# Fitting a minibinder to an LCCL domain

The surface covered by this binder was a stretch of nonpolar side chains on strands and helices, bordered by loops rich in charged residues. It belongs to our target, the LCCL domain of chicken cysteine-rich secretory protein LCCL domain-containing 1. Every structure and binding effect here is a prediction model's presumably reasonable guess, and none was measured.

The target: TVQAITCETTVEQLCPFQKPASHCPRVYCPHNCMQANPHYARVIGTRIYSDISSICRAAVHAGVVRNEGGYVDVMPVDKRKVYIASFLNGIFSESLQNPPGKQ

The starting binder, 76 residues long: DDIFFYRRDSEGNPFVDVEVEANESEEEKDYKVKVAKKFKENGIKARIIAPRSHKEIIERFMKENGLDVELILKDD

This is the structural model for those sequences.
Amino acid sequence: TVQAITCETTVEQLCPFQKPASHCPRVYCPHNCMQANPHYARVIGTRIYSDISSICRAAVHAGVVRNEGGYVDVMPVDKRKVYIASFLNGIFSESLQNPPGKQ
Amino acid sequence: DDIFFYRRDSEGNPFVDVEVEANESEEEKDYKVKVAKKFKENGIKARIIAPRSHKEIIERFMKENGLDVELILKDD
């Protein structure tokens, strides 16, 4: 089963955090997420992305899908403490340092 | 939870390479080993890619976590 999502969809909206990645549906990303407004479709990190990142823009940044869209497979993983910014595949990602605990 | 993308081979089998960077701390290396473990526990073939100079510390964290996956060493 494949779930179509938007350029703004995050992992919290897609996958229940109580379930392992095997319960996260495969998604289909629309075209042109590279051009989505970065204020509403943030990309934070490189290869492993903060859970407030856009799935589809992060997928383009990571190189697992082209800007034309396509199928993407996502695993929820434990949070990192530090996320490294980079420029990949035409997308600038943001850096972030998570405070201890949360937020 | 954070986002990690995995891939599928030509036969549709899921797999992922978890790459350790030379400048990552011991804590970040342990985190990456735990990520590889989570993939394996979920039926996704995982490999760890690490610098040759880090072989012993990655193998130690793999042993401590009970993880038996392919470790691929890269030259710097």

The binder's first strand made backbone hydrogen bonds to target Tyr49, Met75 and Val77, while its first helix lay over target Ile48, Met75 and Val77. Each round edited the current lead, the best design up to that point.

## 1. Phe5 to Leu

The binder was changed by Phe5 to Leu, and what followed was a large predicted impairment of binding. From the first strand, the phenylalanine had reached a nonpolar patch on the target. Leucine still touched target Tyr49, Ala58, Ala59, Val72 and Val74, but lost Ile55, Ala62 and Val64, and the binder shifted. The smaller side chain probably left the patch underfilled. Phe5 stayed.

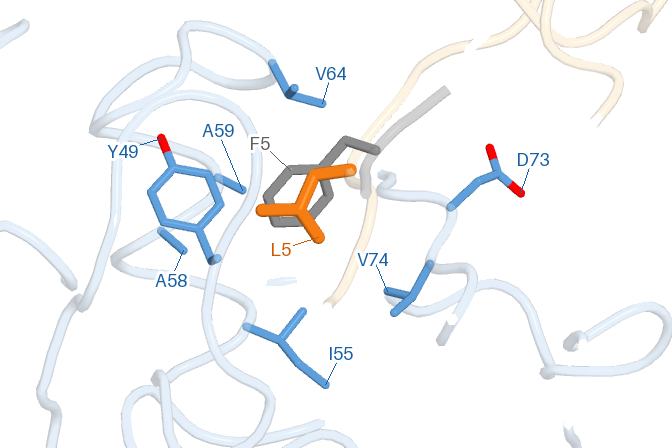
Phe5 to Leu, with the old side chain gray, the new one orange, and target residues including Tyr49, Ile55 and Val64 blue. Throughout, dashed lines are the polar contacts of just the one model drawn; only those that persist from model to model count as bonds in the text.

## 2. Asn42 to Leu

Think of Asn42 to Leu as a downgrade to predicted binding. Both side chains rested against target Met75 from the first helix, so leucine found no new partner. Elsewhere, binder Asp1, Glu27 and Lys38 lost their packing against target Phe17, Lys81 and Met75, respectively, though the local contacts did not explain why. The edit was dropped.

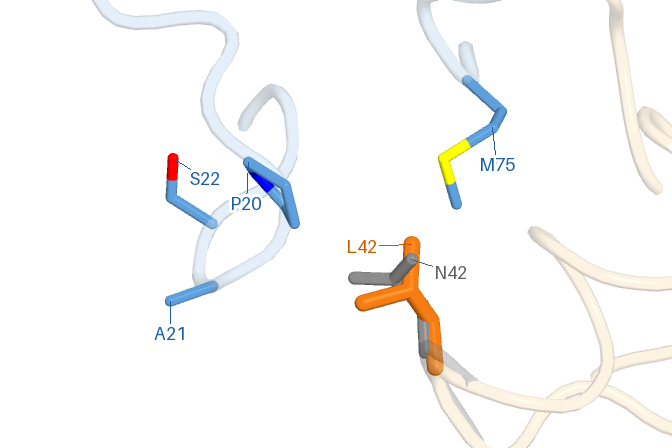
Asn42 to Leu, beside target Pro20, Ala21, Ser22 and Met75.

## 3. Asp2 to Ala

Modelled binding after Asp2 to Ala was stronger. In the first strand, the aspartate had hydrogen-bonded to target Tyr83 and the backbones of Asp51 and Arg80, but had held its negative charge near Asp51. Alanine kept just the backbone pairing with target Val77 and a contact with Tyr83. Removing a crowded, repelled carboxylate may have outweighed the lost bonds. This became the current lead.

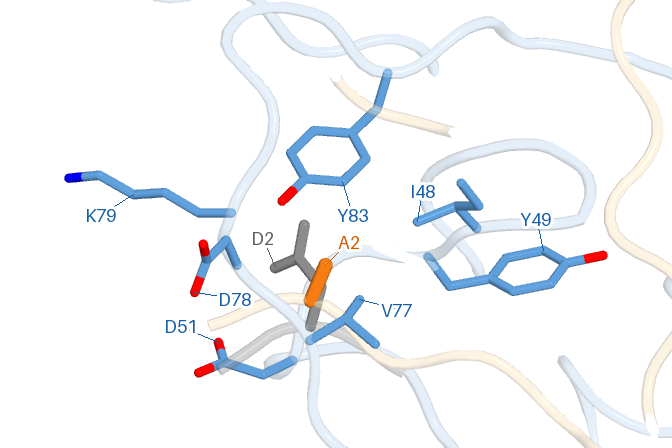
Asp2 to Ala, among target residues including Asp51, Val77 and Tyr83.

## 4. Phe4 to His, Glu19 to His and Glu24 to Asp

On this prediction, Phe4 to His, Glu19 to His and Glu24 to Asp would together make binding stronger. His4 kept its contact with target Ile48 and its backbone bond to Met75, but let go of Val77. His19, in the third strand, gained a hydrogen bond to target Arg47, while Asp24, in a loop, had no lasting partner. Binder Arg7 also reached target Gly63 and Val64. No single edit could take the credit, and all three were carried forward.

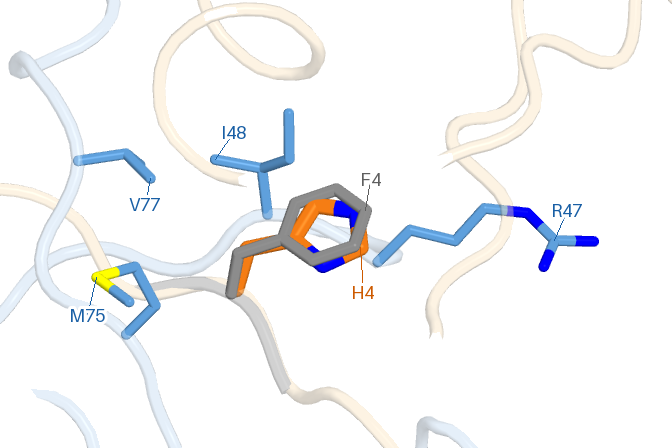
Phe4 to His, with target Arg47, Ile48, Met75 and Val77.

## 5. Ile3 to Tyr

Ile3 to Tyr appeared inconsequential for computed binding. Tyrosine preserved this strand position's contacts with target Val11, Tyr49 and Val74, and extended to hydrogen-bond with the backbones of Ser53 and Ser54. Those bonds may only have repaid the cost of taking polar groups out of water. Ile3 remained.

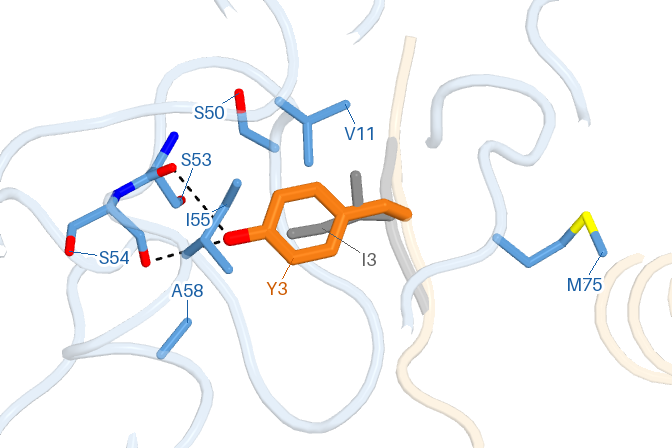
Ile3 to Tyr, near target residues including Val11, Ser53 and Ser54.

## 6. Ile3 to Lys

The binder was changed by Ile3 to Lys, and the predicted result was impaired binding. Lysine formed a salt bridge with target Asp51 and kept the backbone bond to Tyr49, but no longer packed against that tyrosine. Isoleucine and tyrosine had both done so, suggesting that a charge pair was poor compensation in this partly nonpolar spot. The current lead was unchanged.

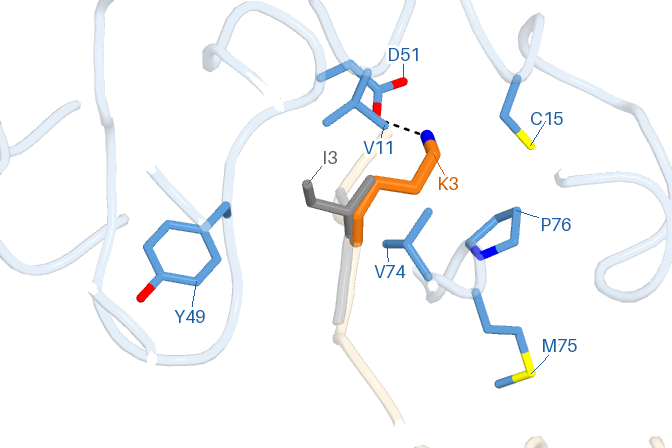
Ile3 to Lys, with target residues including Val11, Tyr49 and Asp51.

## 7. His19 to Trp

Think of His19 to Trp as a neutral edit for modelled binding. The larger ring still leaned on target Arg47, but without histidine's hydrogen bond. Apparently neither that bond nor the extra bulk mattered much, and His19 was retained.

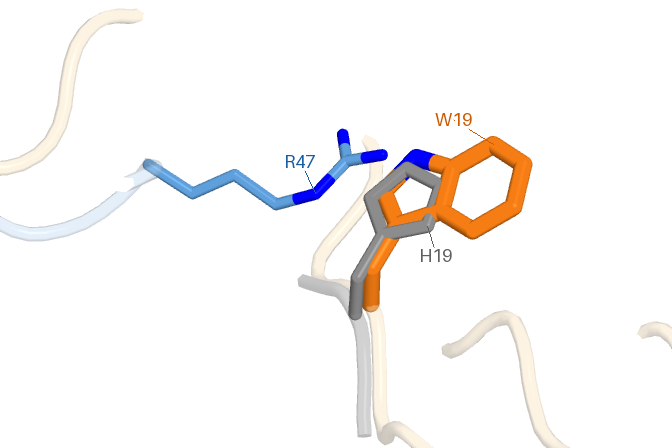
His19 to Trp, next to target Arg47.

## 8. His4 to Leu, Tyr31 to Asp and Asn42 to Val

Predicted binding after His4 to Leu, Tyr31 to Asp and Asn42 to Val was weaker. Leu4 kept its backbone pairing but lost target Ile48. On the helix, Tyr31 had covered target Ile48, Asp78 and Arg80, whereas the short aspartate only grazed Arg80. Val42 traded target Met75 for Ala21. Uncovering Ile48 was a plausible cause, though the effects could not be separated. None of the edits was kept.

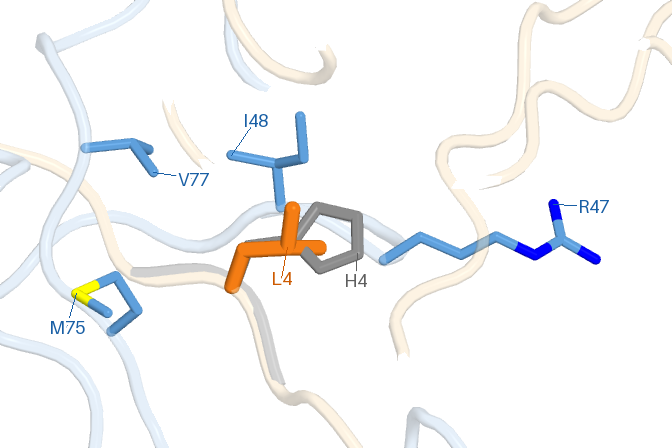
His4 to Leu, beside target Arg47, Ile48, Met75 and Val77.

## 9. Asp1 to Lys, Ala2 to Asn and His4 to Gln

On this prediction, Asp1 to Lys, Ala2 to Asn and His4 to Gln would make binding much weaker. Lys1 touched target Phe17, and Gln4 reached target Val77. Asn2 spread into the target's loop, hydrogen-bonding to Tyr83 and the backbone of Asp78. These added contacts did not explain the decline; burying polar groups may have been costly, but no edit was isolated. All three were discarded.

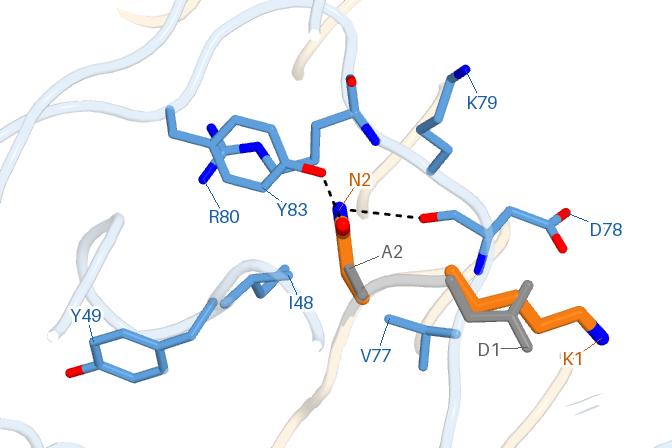
Ala2 to Asn and Asp1 to Lys, with target residues including Val77, Asp78 and Tyr83.

## 10. Lys32 to Phe

Lys32 to Phe appeared beneficial to predicted binding. This helix lysine had touched target Ile48 while holding its positive charge near Arg80. Phenylalanine lay against target Arg47, Ile48 and Arg80 alike. An aromatic face suits arginine's flat, charged end, so the edit probably replaced repulsion with useful packing. Nearby, binder Asp24 took over from Glu21 in a salt bridge with target Arg47. Phe32 joined the current lead.

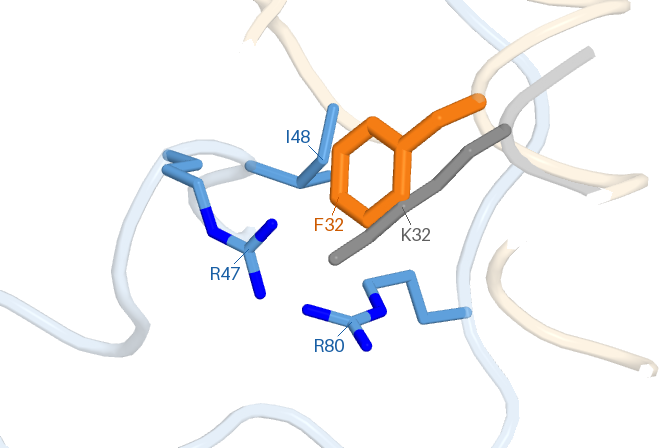
Lys32 to Phe, with target Arg47, Ile48 and Arg80.

## 11. Phe5 to Val

The binder was changed by Phe5 to Val, and what followed in the model was weaker binding. Of the whole nonpolar patch that the ring had covered, valine reached only target Val64. As with leucine, being hydrophobic seemed insufficient without the ring's size and shape. Phe5 stayed.

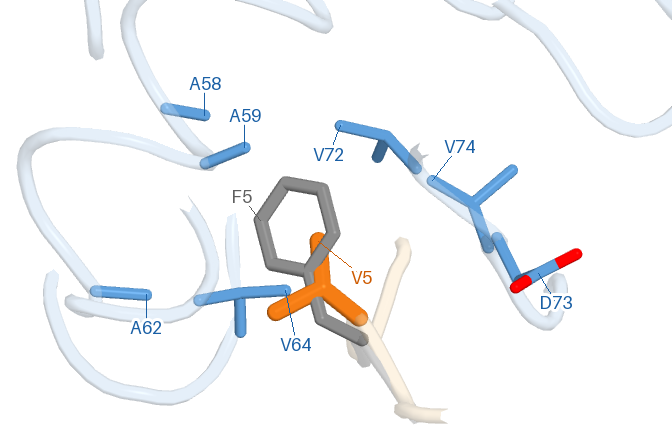
Phe5 to Val, among target residues including Ala58, Val64 and Val74.

## 12. Asp1 to Met

Think of Asp1 to Met as an upgrade to computed binding. At the binder's amino terminus, methionine kept the contact with target Phe17 and the backbone pairing with Asp51, and added Pro76. A nonpolar side chain likely suited those two rings better, and removing an acid near target Asp51 may also have helped. The edit was carried forward.

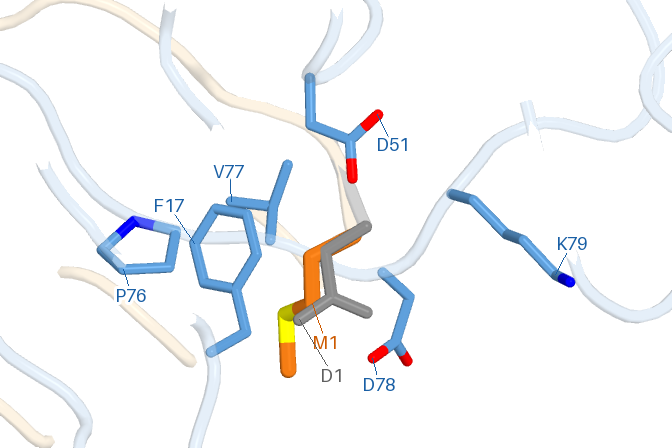
Asp1 to Met, near target residues including Phe17, Asp51 and Pro76.

## 13. Tyr31 to Phe

Expected binding after Tyr31 to Phe was about the same. Removing the hydroxyl cost a hydrogen bond to the backbone of target Asp78, but the ring still covered Ile48, Asp78 and Arg80. The ring therefore seemed to supply most of what this position offered. The current lead kept Tyr31.

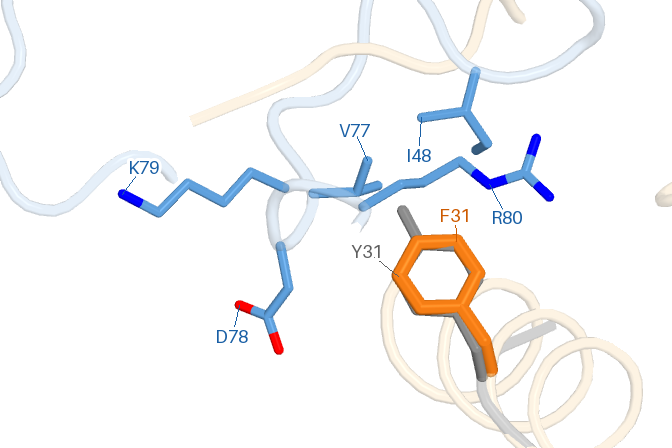
Tyr31 to Phe, beside target residues including Ile48, Asp78 and Arg80.

## 14. Ala2 to Glu

On this prediction, Ala2 to Glu would make binding far weaker. Glutamate reached target Ile48, Ser50 and Lys79 and hydrogen-bonded to Tyr83, but brought negative charge back beside Asp51. Binder Met1 also lost its backbone bond to that aspartate. Both acids had now fared worse than alanine here, pointing to repulsion, crowding or both. Ala2 remained.

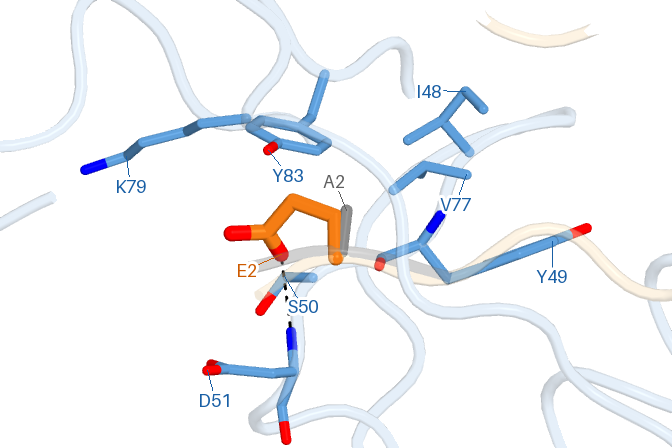
Ala2 to Glu, with target residues including Ser50, Asp51 and Tyr83.

## 15. Asn42 to Phe

Asn42 to Phe appeared to make little difference to predicted binding. The ring met target Met75, as asparagine had, while binder Met1 lost its backbone bond to target Asp51. The contacts did not reveal why phenylalanine was tolerated where leucine had been a setback. Asn42 was retained.

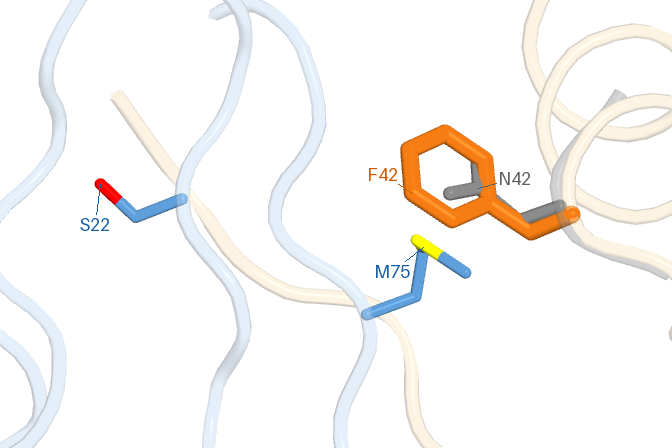
Asn42 to Phe, next to target Ser22 and Met75.

## 16. His19 to Glu

The binder was changed by His19 to Glu, restoring the starting residue, with no net effect on modelled binding. Both residues bonded to target Arg47 through their own backbone, which plausibly made the side chain unimportant, as tryptophan had also suggested. His19 stayed.

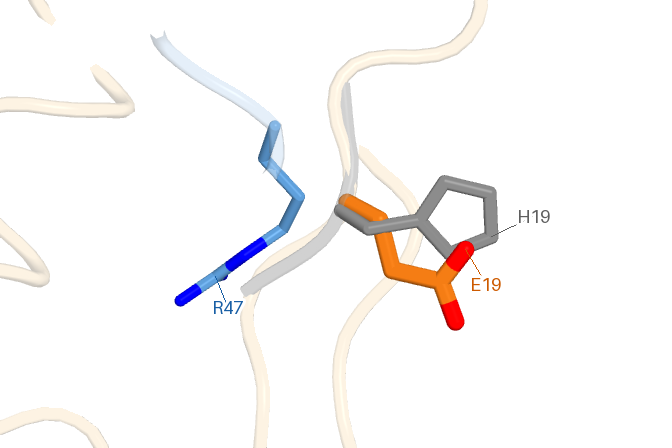
His19 to Glu, beside target Arg47.

## 17. Met1 to Pro

Think of Met1 to Pro as neutral for predicted binding. Proline maintained the contacts with target Phe17 and Pro76 but gave up the backbone bond to Asp51. Nonpolar contact seemed to count for more here than that bond. The current lead kept Met1.

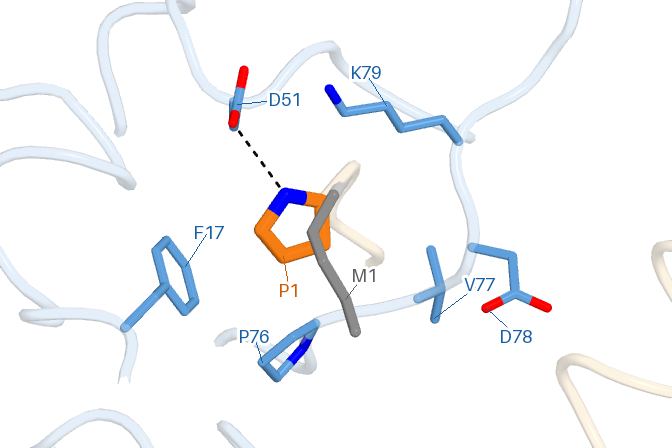
Met1 to Pro, with target residues including Phe17, Asp51 and Pro76.

## What this target wants from a binder

The best design emerged from round 12 and carried Asp1 to Met, Asp2 to Ala, Phe4 to His, Glu19 to His, Glu24 to Asp and Lys32 to Phe. It was predicted to bind far better than the start, with a confidently modelled interface.

Its sequence: MAIHFYRRDSEGNPFVDVHVEANDSEEEKDYFVKVAKKFKENGIKARIIAPRSHKEIIERFMKENGLDVELILKDD

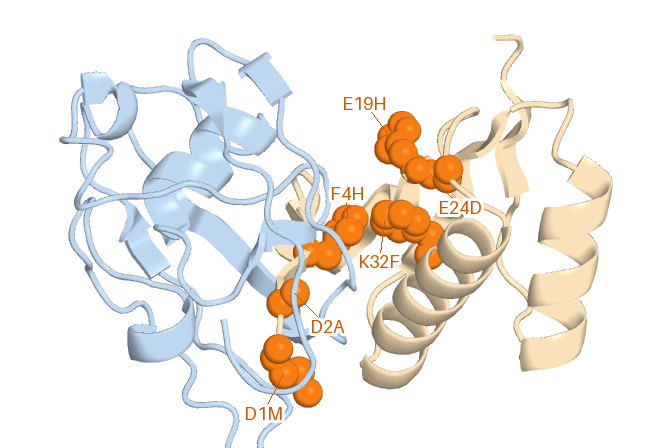
The final complex, with the target pale blue, the binder pale orange, and side chains that differ from the start as orange spheres.

The predictions favored a binder strand paired with the backbone of target Tyr49, Met75 and Val77. Along that stretch of the binder, they favored nonpolar methionine or proline at position 1, a small alanine at 2, isoleucine or tyrosine at 3, and phenylalanine at 5 to fill the nonpolar patch. On the binder's helix, they favored aromatic rings at 31 and 32, over target Ile48 and Arg80. Binder position 19 accepted varied side chains, and 42 gained nothing from becoming hydrophobic.

The things to avoid, on these predictions, were an acid at binder position 2, lysine at 3 or 32, and a smaller aliphatic side chain at 5. Extra hydrogen bonds and salt bridges were no guarantee of stronger modelled binding when they came with like charges or lost packing.